# Reading a nanobody interface on the bactofilin CcmA

## The covered surface

The binder covers a mostly greasy face of the target, built from neighboring strands that expose aliphatic, aromatic and sulfur-containing side chains. Acidic residues interrupt this face, and loops with both acidic and basic residues border it. The target is the cell shape determination protein CcmA from Bacteria division WOR-3, a bactofilin. Structures and outcomes here are computed, not measured.

Target sequence: MNKDDKIDSVIGKSTTIHGDVKVNGSIKVDGKVEGNVTSKESALIGKESTVKGNISCRSAVVGGKVQGNINAQDVIEFQSGAEMYGDVVCKGLIVEKGVFFEGNCRMSQETKESNK

Starting nanobody: QVQLQESGGGLVQAGGSLRLSCATSTHLSDLASVAWFRQAPGKEREFVAVLNLIIDLADYANSVKNRFTISRDNAKNTVYLQMNSLKPEDTAVYYCAAKKISYDSELKPFEWNWGQGTQVTVSS

Modelled complex:
Amino acid sequence: MNKDDKIDSVIGKSTTIHGDVKVNGSIKVDGKVEGNVTSKESALIGKESTVKGNISCRSAVVGGKVQGNINAQDVIEFQSGAEMYGDVVCKGLIVEKGVFFEGNCRMSQETKESNK
Amino acid sequence: QVQLQESGGGLVQAGGSLRLSCATSTHLSDLASVAWFRQAPGKEREFVAVLNLIIDLADYANSVKNRFTISRDNAKNTVYLQMNSLKPEDTAVYYCAAKKISYDSELKPFEWNWGQGTQVTVSS
């Protein structure tokens, strides 16, 4: 199986979007988005890309610049050179060396019932 | 700490094939990626292939594209490197490495967890 079969949408390097982007599958952003990005699966934010808005997804791999919040149901990976300005919510996290992060990170694991 | 055990190295003639295995001490679902690196005598360690388990995508060094394939078996907690059409310049110690997912909010850079390596020698 070709791994590229899992990316449903690609926003190219020369593309700027003003508005929200909603994808039922996975999306790769290599351009610029001024608006919210919603994916039911994975959001890949390329090293030369910028997202000004919130990202909602199952998991994210961020190599570029995000100005806004990321809400991931599962895992966020920040790759070297990534810049994050905002808050993140996720269950698991990977941060490479050389990542700039200004904001708060909160783990979204369910709170266990107390006293049992 | 993830423990990694490589196997499958050996001596092979040019044009031949080998399959390397990287058995992990944890479920693959706890890993962000598993990668293969190699180090030839007198050279620095270089990237060969990576399987990003978060987005289920593989990537390869240009020198091995279309000859090497990375894959996984979740039930065995094992990642494979199928190496076809081997050349003498593929001779190296091959290392697997893994990025473990962190389940706390501490924003410390990850460190690669390295295996011990397995020797691959391709004779002309």

Binder residues are numbered sequentially along the chain shown, not by an antibody scheme. In the starting model, CDR2 residues I54 and I55 lie over the target's L44, V61 and V75, while N52 hydrogen-bonds to E77. CDR3 runs along the target's L93, I94 and V95, and A32 of CDR1 also rests on I94.

## The acidic spot and the aliphatic strands

The mutant K99R + D104R changes two CDR3 positions. K99 forms salt bridges with the target's E77 and E96, and D104 grazes M107. This mutant is expected to reduce affinity greatly, so the working design stays as it is. The model gives no dependable placement from which to read new contacts. Arginine keeps the positive charge at 99, so charge loss there is not the explanation, and the cause stays open.

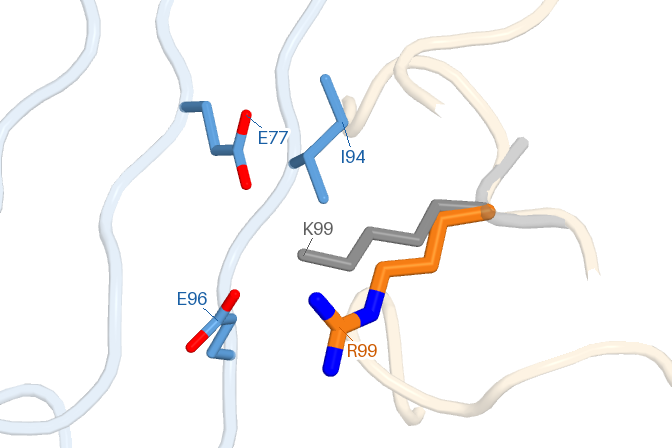
K99R laid onto the earlier design's pose, near target residues E77, I94 and E96; the old side chain is gray, the new one orange and the target's residues blue. Throughout, dashed lines are the polar contacts of just the one model drawn; the description keeps to bonds found in a majority of the models.

Next comes I54Y + I101F + S102L. I54 in CDR2 sits against the target's V61, V75 and E77; I101 in CDR3 covers V75, G92 and I94; S102 pairs with L93, backbone to backbone. A large reduction in affinity is expected, and none of the mutations is kept. Again the binder cannot be placed with confidence. Tyrosine and phenylalanine are bulkier than isoleucine, so crowding is a plausible cause.

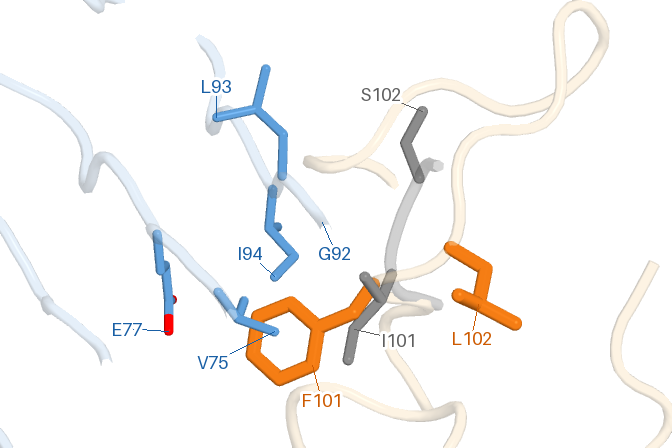
I101F and S102L laid onto the earlier design's pose, with target residues V75, E77, G92, L93 and I94.

The mutant I55Y + L107I + F110W spans CDR2 and CDR3. I55 covers the target's L44 and V61. L107 lies on L93, F101 and C105, while F110 rests on I94 and E96 and shares a backbone hydrogen bond with V95. The mutant is expected to reduce affinity greatly, and the working design is unchanged. No reliable pose shows where the new side chains go. One possible reason is that tyrosine brings bulk and a polar hydroxyl to the aliphatic patch under position 55.

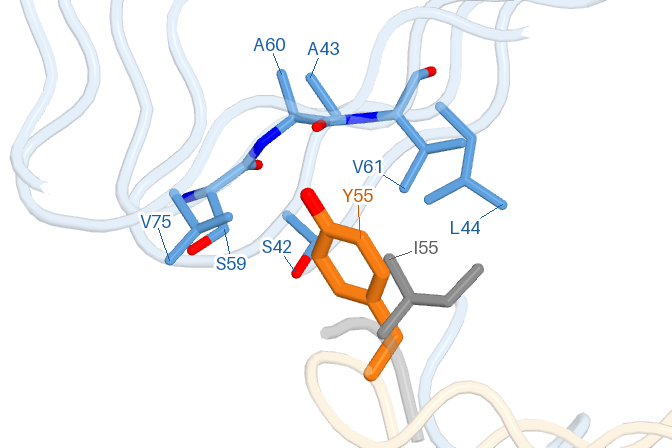
I55Y laid onto the earlier design's pose, beside target residues L44, S59, V61 and V75.

## CDR3 along L93, I94 and V95

I101V + L107T + F110R returns to three CDR3 positions whose side chains cover, in turn, the target's V75, G92 and I94; L93, F101 and C105; and I94 and E96. Affinity is expected to fall greatly, and the mutations are dropped. The new contacts cannot be read from so uncertain a model. Threonine is more polar than leucine, which may suit the greasy patch under position 107 poorly.

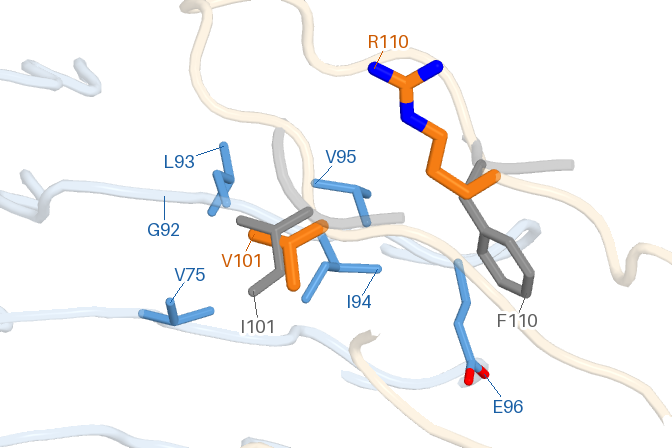
I101V and F110R, with target residues V75, G92, L93, I94, V95 and E96.

In I54R + K99H + S102W, the original I54 touches the target's V61, V75 and E77, K99 bridges E77 and E96, and S102 holds its backbone hydrogen bond to L93. Here too the mutant is expected to reduce affinity greatly, leaving the working design in place. The pose is too unsure to give contacts. A likely reason is that R54 puts a charge against the aliphatic V61 and V75.

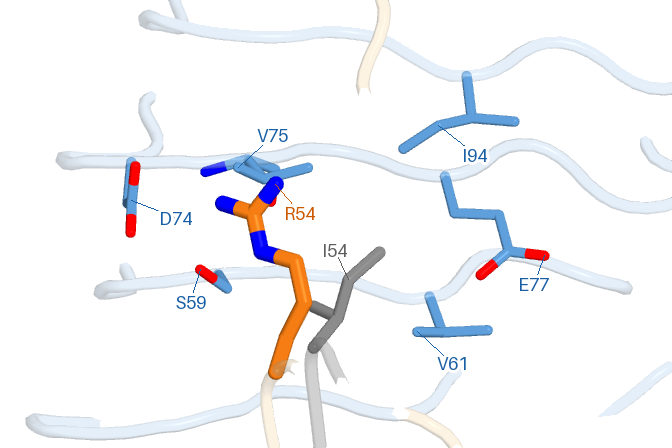
I54R laid onto the earlier design's pose, near target residues V61, D74, V75 and E77.

The mutant E106D + F110A shortens one acidic side chain and trims an aromatic one. E106 only brushes the target's L93; F110 rests on I94 and E96 and pairs through its backbone with V95. This mutant is expected to enhance affinity greatly, and both mutations enter the working design. D106 has no steady target contact, A110 keeps the backbone hydrogen bond to V95, and K99 loses its salt bridge with E77. The contacts do not explain the gain, and the two mutations cannot be credited separately.

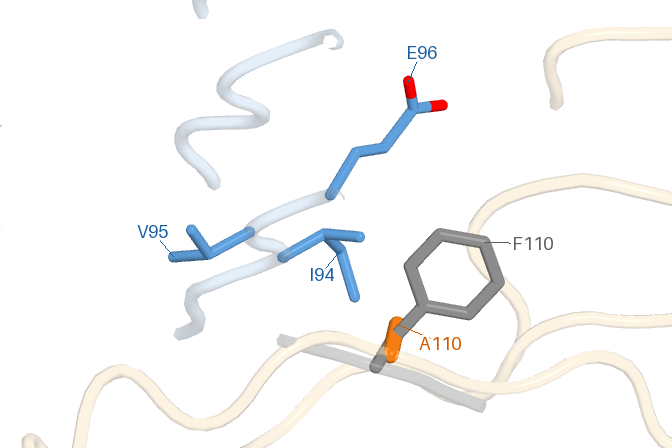
F110A beside target residues I94, V95 and E96.

## The L93, F101 and C105 patch

L107Y + E111A starts from a leucine that now covers the target's L93 and F101, and from a glutamate without steady target contact. The expected effect is to reduce affinity, so neither mutation is carried forward. Y107 lies on L93 and V95, and its side chain hydrogen-bonds to the backbone of V95. Contact with F101 disappears, and S105 no longer covers C105 and M107. That lost greasy contact may outweigh the new hydrogen bond. A111 touches nothing steadily.

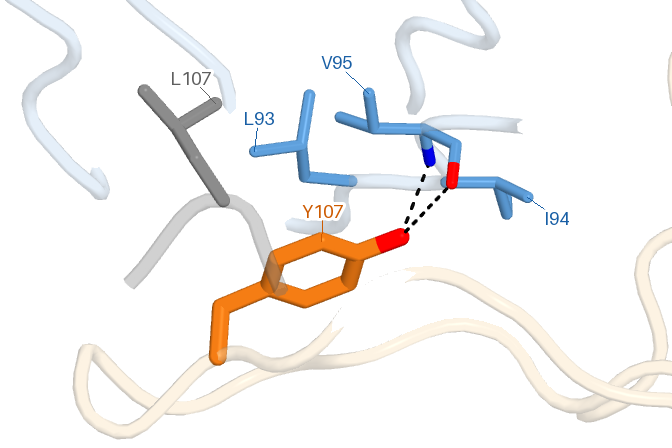
L107Y with the old binder laid onto the new pose, near target residues L93, I94 and V95.

A32P + E111I pairs a CDR1 residue that rests on the target's I94 with a CDR3 position that makes no steady contact. The mutant is expected to reduce affinity greatly and is set aside. P32 still covers I94, I111 stays free of the target, and the backbone of I54 gains a hydrogen bond to S42. These contacts do not account for the drop. Proline's restricted backbone may contribute, but I111 cannot be excluded.

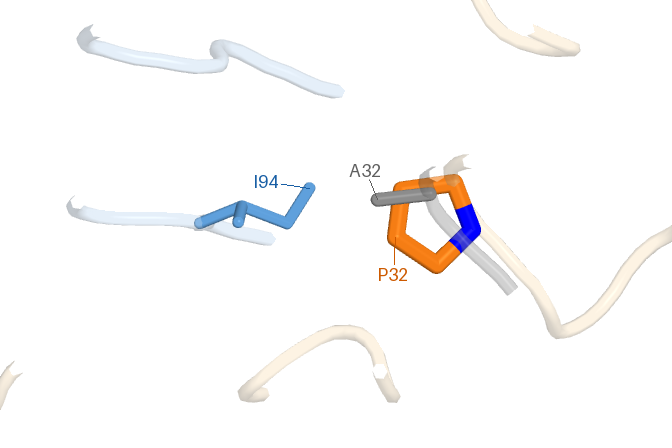
A32P beside target residue I94.

D56G + S105G + L107W changes one CDR2 and two CDR3 positions. D56 has no steady target contact, S105 covers the target's C105 and M107, and L107 covers L93 and F101. The mutant is expected to enhance affinity, and all three mutations join the working design. W107 now spans F78, L93, V95, F101 and C105. G105 only grazes L93 and M107, G56 comes near D4 and D5, and framework residue R72 forms a salt bridge with D4. Tryptophan's large aromatic surface probably helps, though its share is not isolated.

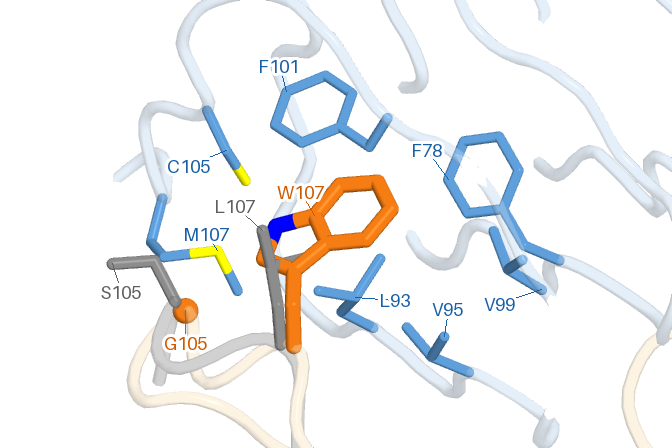
L107W and S105G, with target residues F78, L93, V95, F101, C105 and M107.

With G105S + W107I + A110Y, mutations fall at a glycine near the target's L93 and M107, at the tryptophan over F78, L93, V95, F101 and C105, and at an alanine that covers I94 and pairs with the backbone of V95. Affinity is expected to drop greatly, and the working design keeps its own residues. I107 loses F78 and F101, S105 barely meets M107, and Y110 retains both of its predecessor's contacts. K99 gains a salt bridge with E96 while R72 loses D4. Isoleucine's smaller surface is a likely part of the cause.

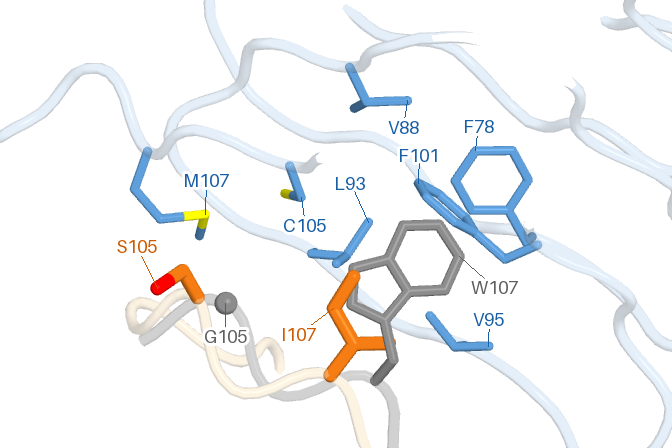
W107I and G105S near target residues F78, L93, V95, F101, C105 and M107.

## The K91 and G92 corner and the outer loops

L57Y + Y103T touches two borders of the interface. L57 in CDR2 grazes the target's D5 and L44, and Y103 in CDR3 covers K91 and G92. The mutant is expected to reduce affinity, so the working design stands. Y57 has no steady contact, T103 meets K91, M107 and Q109 only faintly, and the R72 salt bridge with D4 is gone. Threonine is probably too small to replace tyrosine's cover.

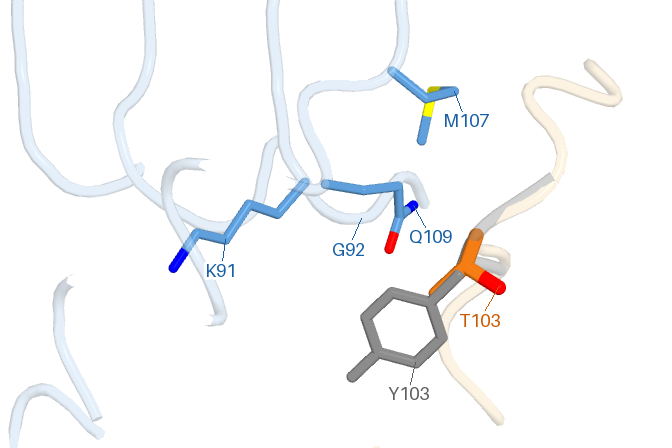
Y103T with target residues K91, G92, M107 and Q109.

I101Q + Y103R + A110P alters three CDR3 residues: I101 over the target's V75 and G92, Y103 over K91 and G92, and A110 on I94 with its backbone bond to V95. A large loss of affinity is expected, and nothing is kept. The model does not settle on a trustworthy pose. R103 would bring a positive charge toward the target's K91, so repulsion is one possible reason.

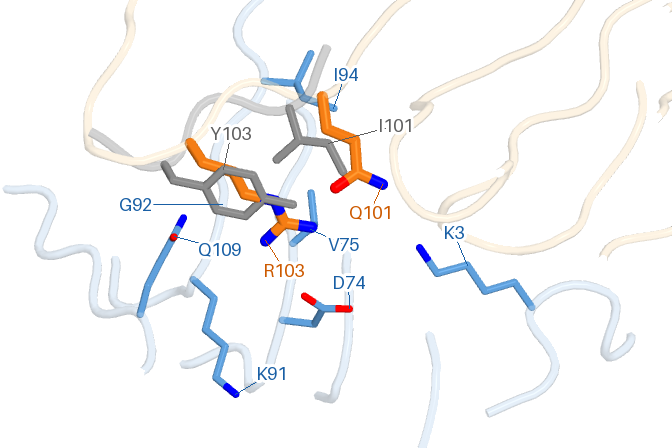
Y103R and I101Q near target residues V75, K91, G92 and I94.

In W107I + P109G, the tryptophan covers the target's F78, L93, V95, F101 and C105, while P109 lies against K97. The combination is expected to reduce affinity, and the working design is retained. I107 holds on to L93 alone, and G109 merely grazes V95. K99 gains a salt bridge with E96, while R72 loses its own with D4. Less greasy cover is the likely reason, with the two mutations' shares unresolved.

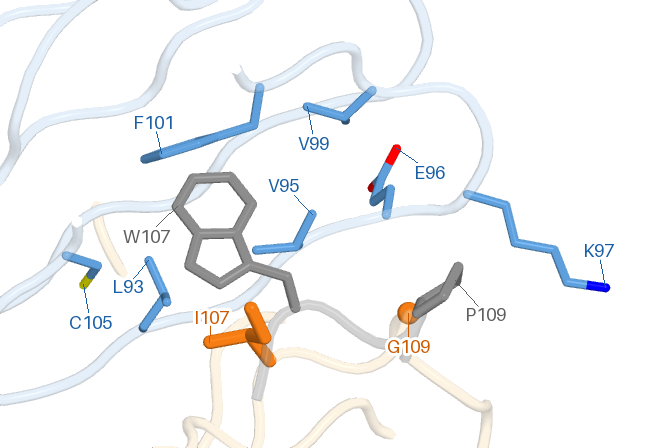
W107I and P109G, with target residues L93, V95, K97, F101 and C105.

L57H + K100M + S102G replaces L57, near the target's D5 and L44; K100, which skims I94; and S102, whose backbone pairs with L93. It is expected to reduce affinity and is not adopted. H57 has no steady contact, M100 still skims I94, and G102 preserves the backbone bond. A110 gains contact with E96 and K99 bridges it, but R72 loses D4, and W107 comes away from F78 and F101. That weaker aromatic cover may explain the result.

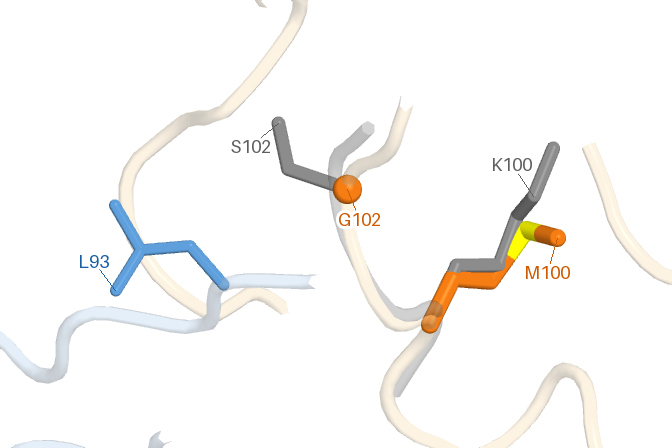
S102G and K100M near target residue L93.

G56N + G105S + W107I starts from G56 near the target's D4 and D5, G105 near L93 and M107, and W107 across its greasy patch. Affinity is again expected to fall, and the working design is untouched. N56 grazes D5, S105 has no steady contact, and I107 keeps L93 and V95 but loses F78, F101 and C105. K99 bridges E96, and R72 releases D4. The smaller side chain at 107 is again a likely contributor. The same G105S and W107I pair is expected to cost more with A110Y than with G56N, which hints that Y110 is the less welcome addition.

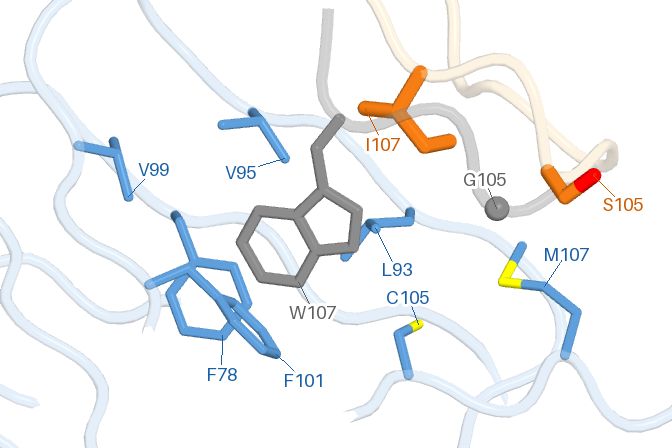
W107I and G105S beside target residues F78, L93, V95, F101, C105 and M107.

I54V + S102R + D104A combines I54, over the target's V61, V75 and E77; S102, with its backbone bond to L93; and D104, which grazes M107. This mutant is expected to reduce affinity greatly, and its mutations are discarded. The whole pose shifts. V54 keeps V61 and V75 but loses E77, R102 preserves the backbone bond, and A104 brushes K91, M107 and S108. I55 reaches S42, I101 reaches I94 and K99 bridges E96, yet W107 loses F78, F101 and C105. The lost aromatic cover is a likely reason, though no single mutation can be blamed.

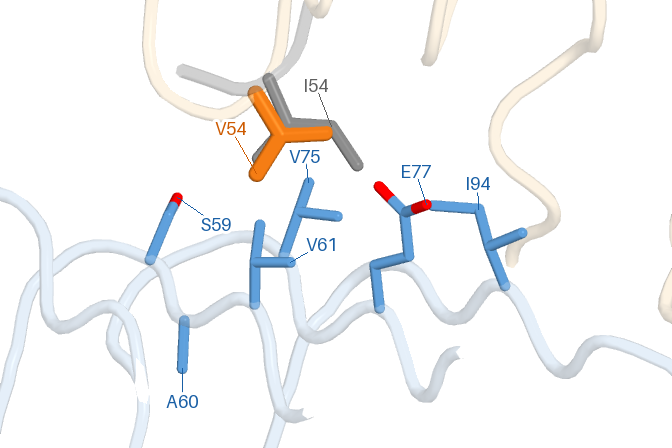
I54V near target residues S59, V61, V75, E77 and I94.

## What this target wants from a binder

The overall best is the working design carrying D56G, S105G, E106D, L107W and F110A. Relative to the starting nanobody, it is expected to enhance affinity greatly.

Final nanobody: QVQLQESGGGLVQAGGSLRLSCATSTHLSDLASVAWFRQAPGKEREFVAVLNLIIGLADYANSVKNRFTISRDNAKNTVYLQMNSLKPEDTAVYYCAAKKISYDGDWKPAEWNWGQGTQVTVSS

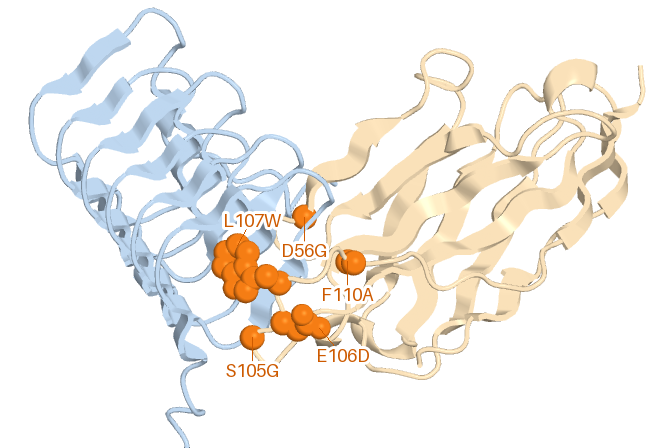
The whole final complex, with the target pale blue, the binder pale orange and the side chains that differ from the start shown as orange spheres.

The predictions favor a broad aromatic side chain at 107, over the target's F78, L93, V95, F101 and C105. Tryptophan arrives with other mutations, but every mutant with isoleucine, threonine or tyrosine there is expected to be weaker than its working design.

At 110 they favor small alanine, which keeps the backbone bond to V95. Mutants with tryptophan, arginine, tyrosine or proline there all fare worse, always in combination. Alanine's own benefit is likewise not separated from that of E106D.

Isoleucine looks best kept at 54, 55 and 101, where it meets the aliphatic strands. Larger, smaller, charged or polar replacements appear among the weaker mutants, though never alone. Tyrosine at 103 suits the K91 and G92 corner better than threonine or arginine in the combinations tried, and proline at 109 is worth keeping over K97.

S102 bonds through its backbone, and that bond survives glycine and arginine, yet no mutant changing this position is expected to improve affinity. K99 is also best left alone. Its salt bridge with E96 appears in several weaker mutants, so gaining that bridge is not by itself a sign of a better design.

The predictions advise against giving up greasy cover at 107 for an isolated polar contact, placing charge against V61 and V75, or adding bulk at 110. Testing W107, A110 and G105 one at a time would show which of them matters most.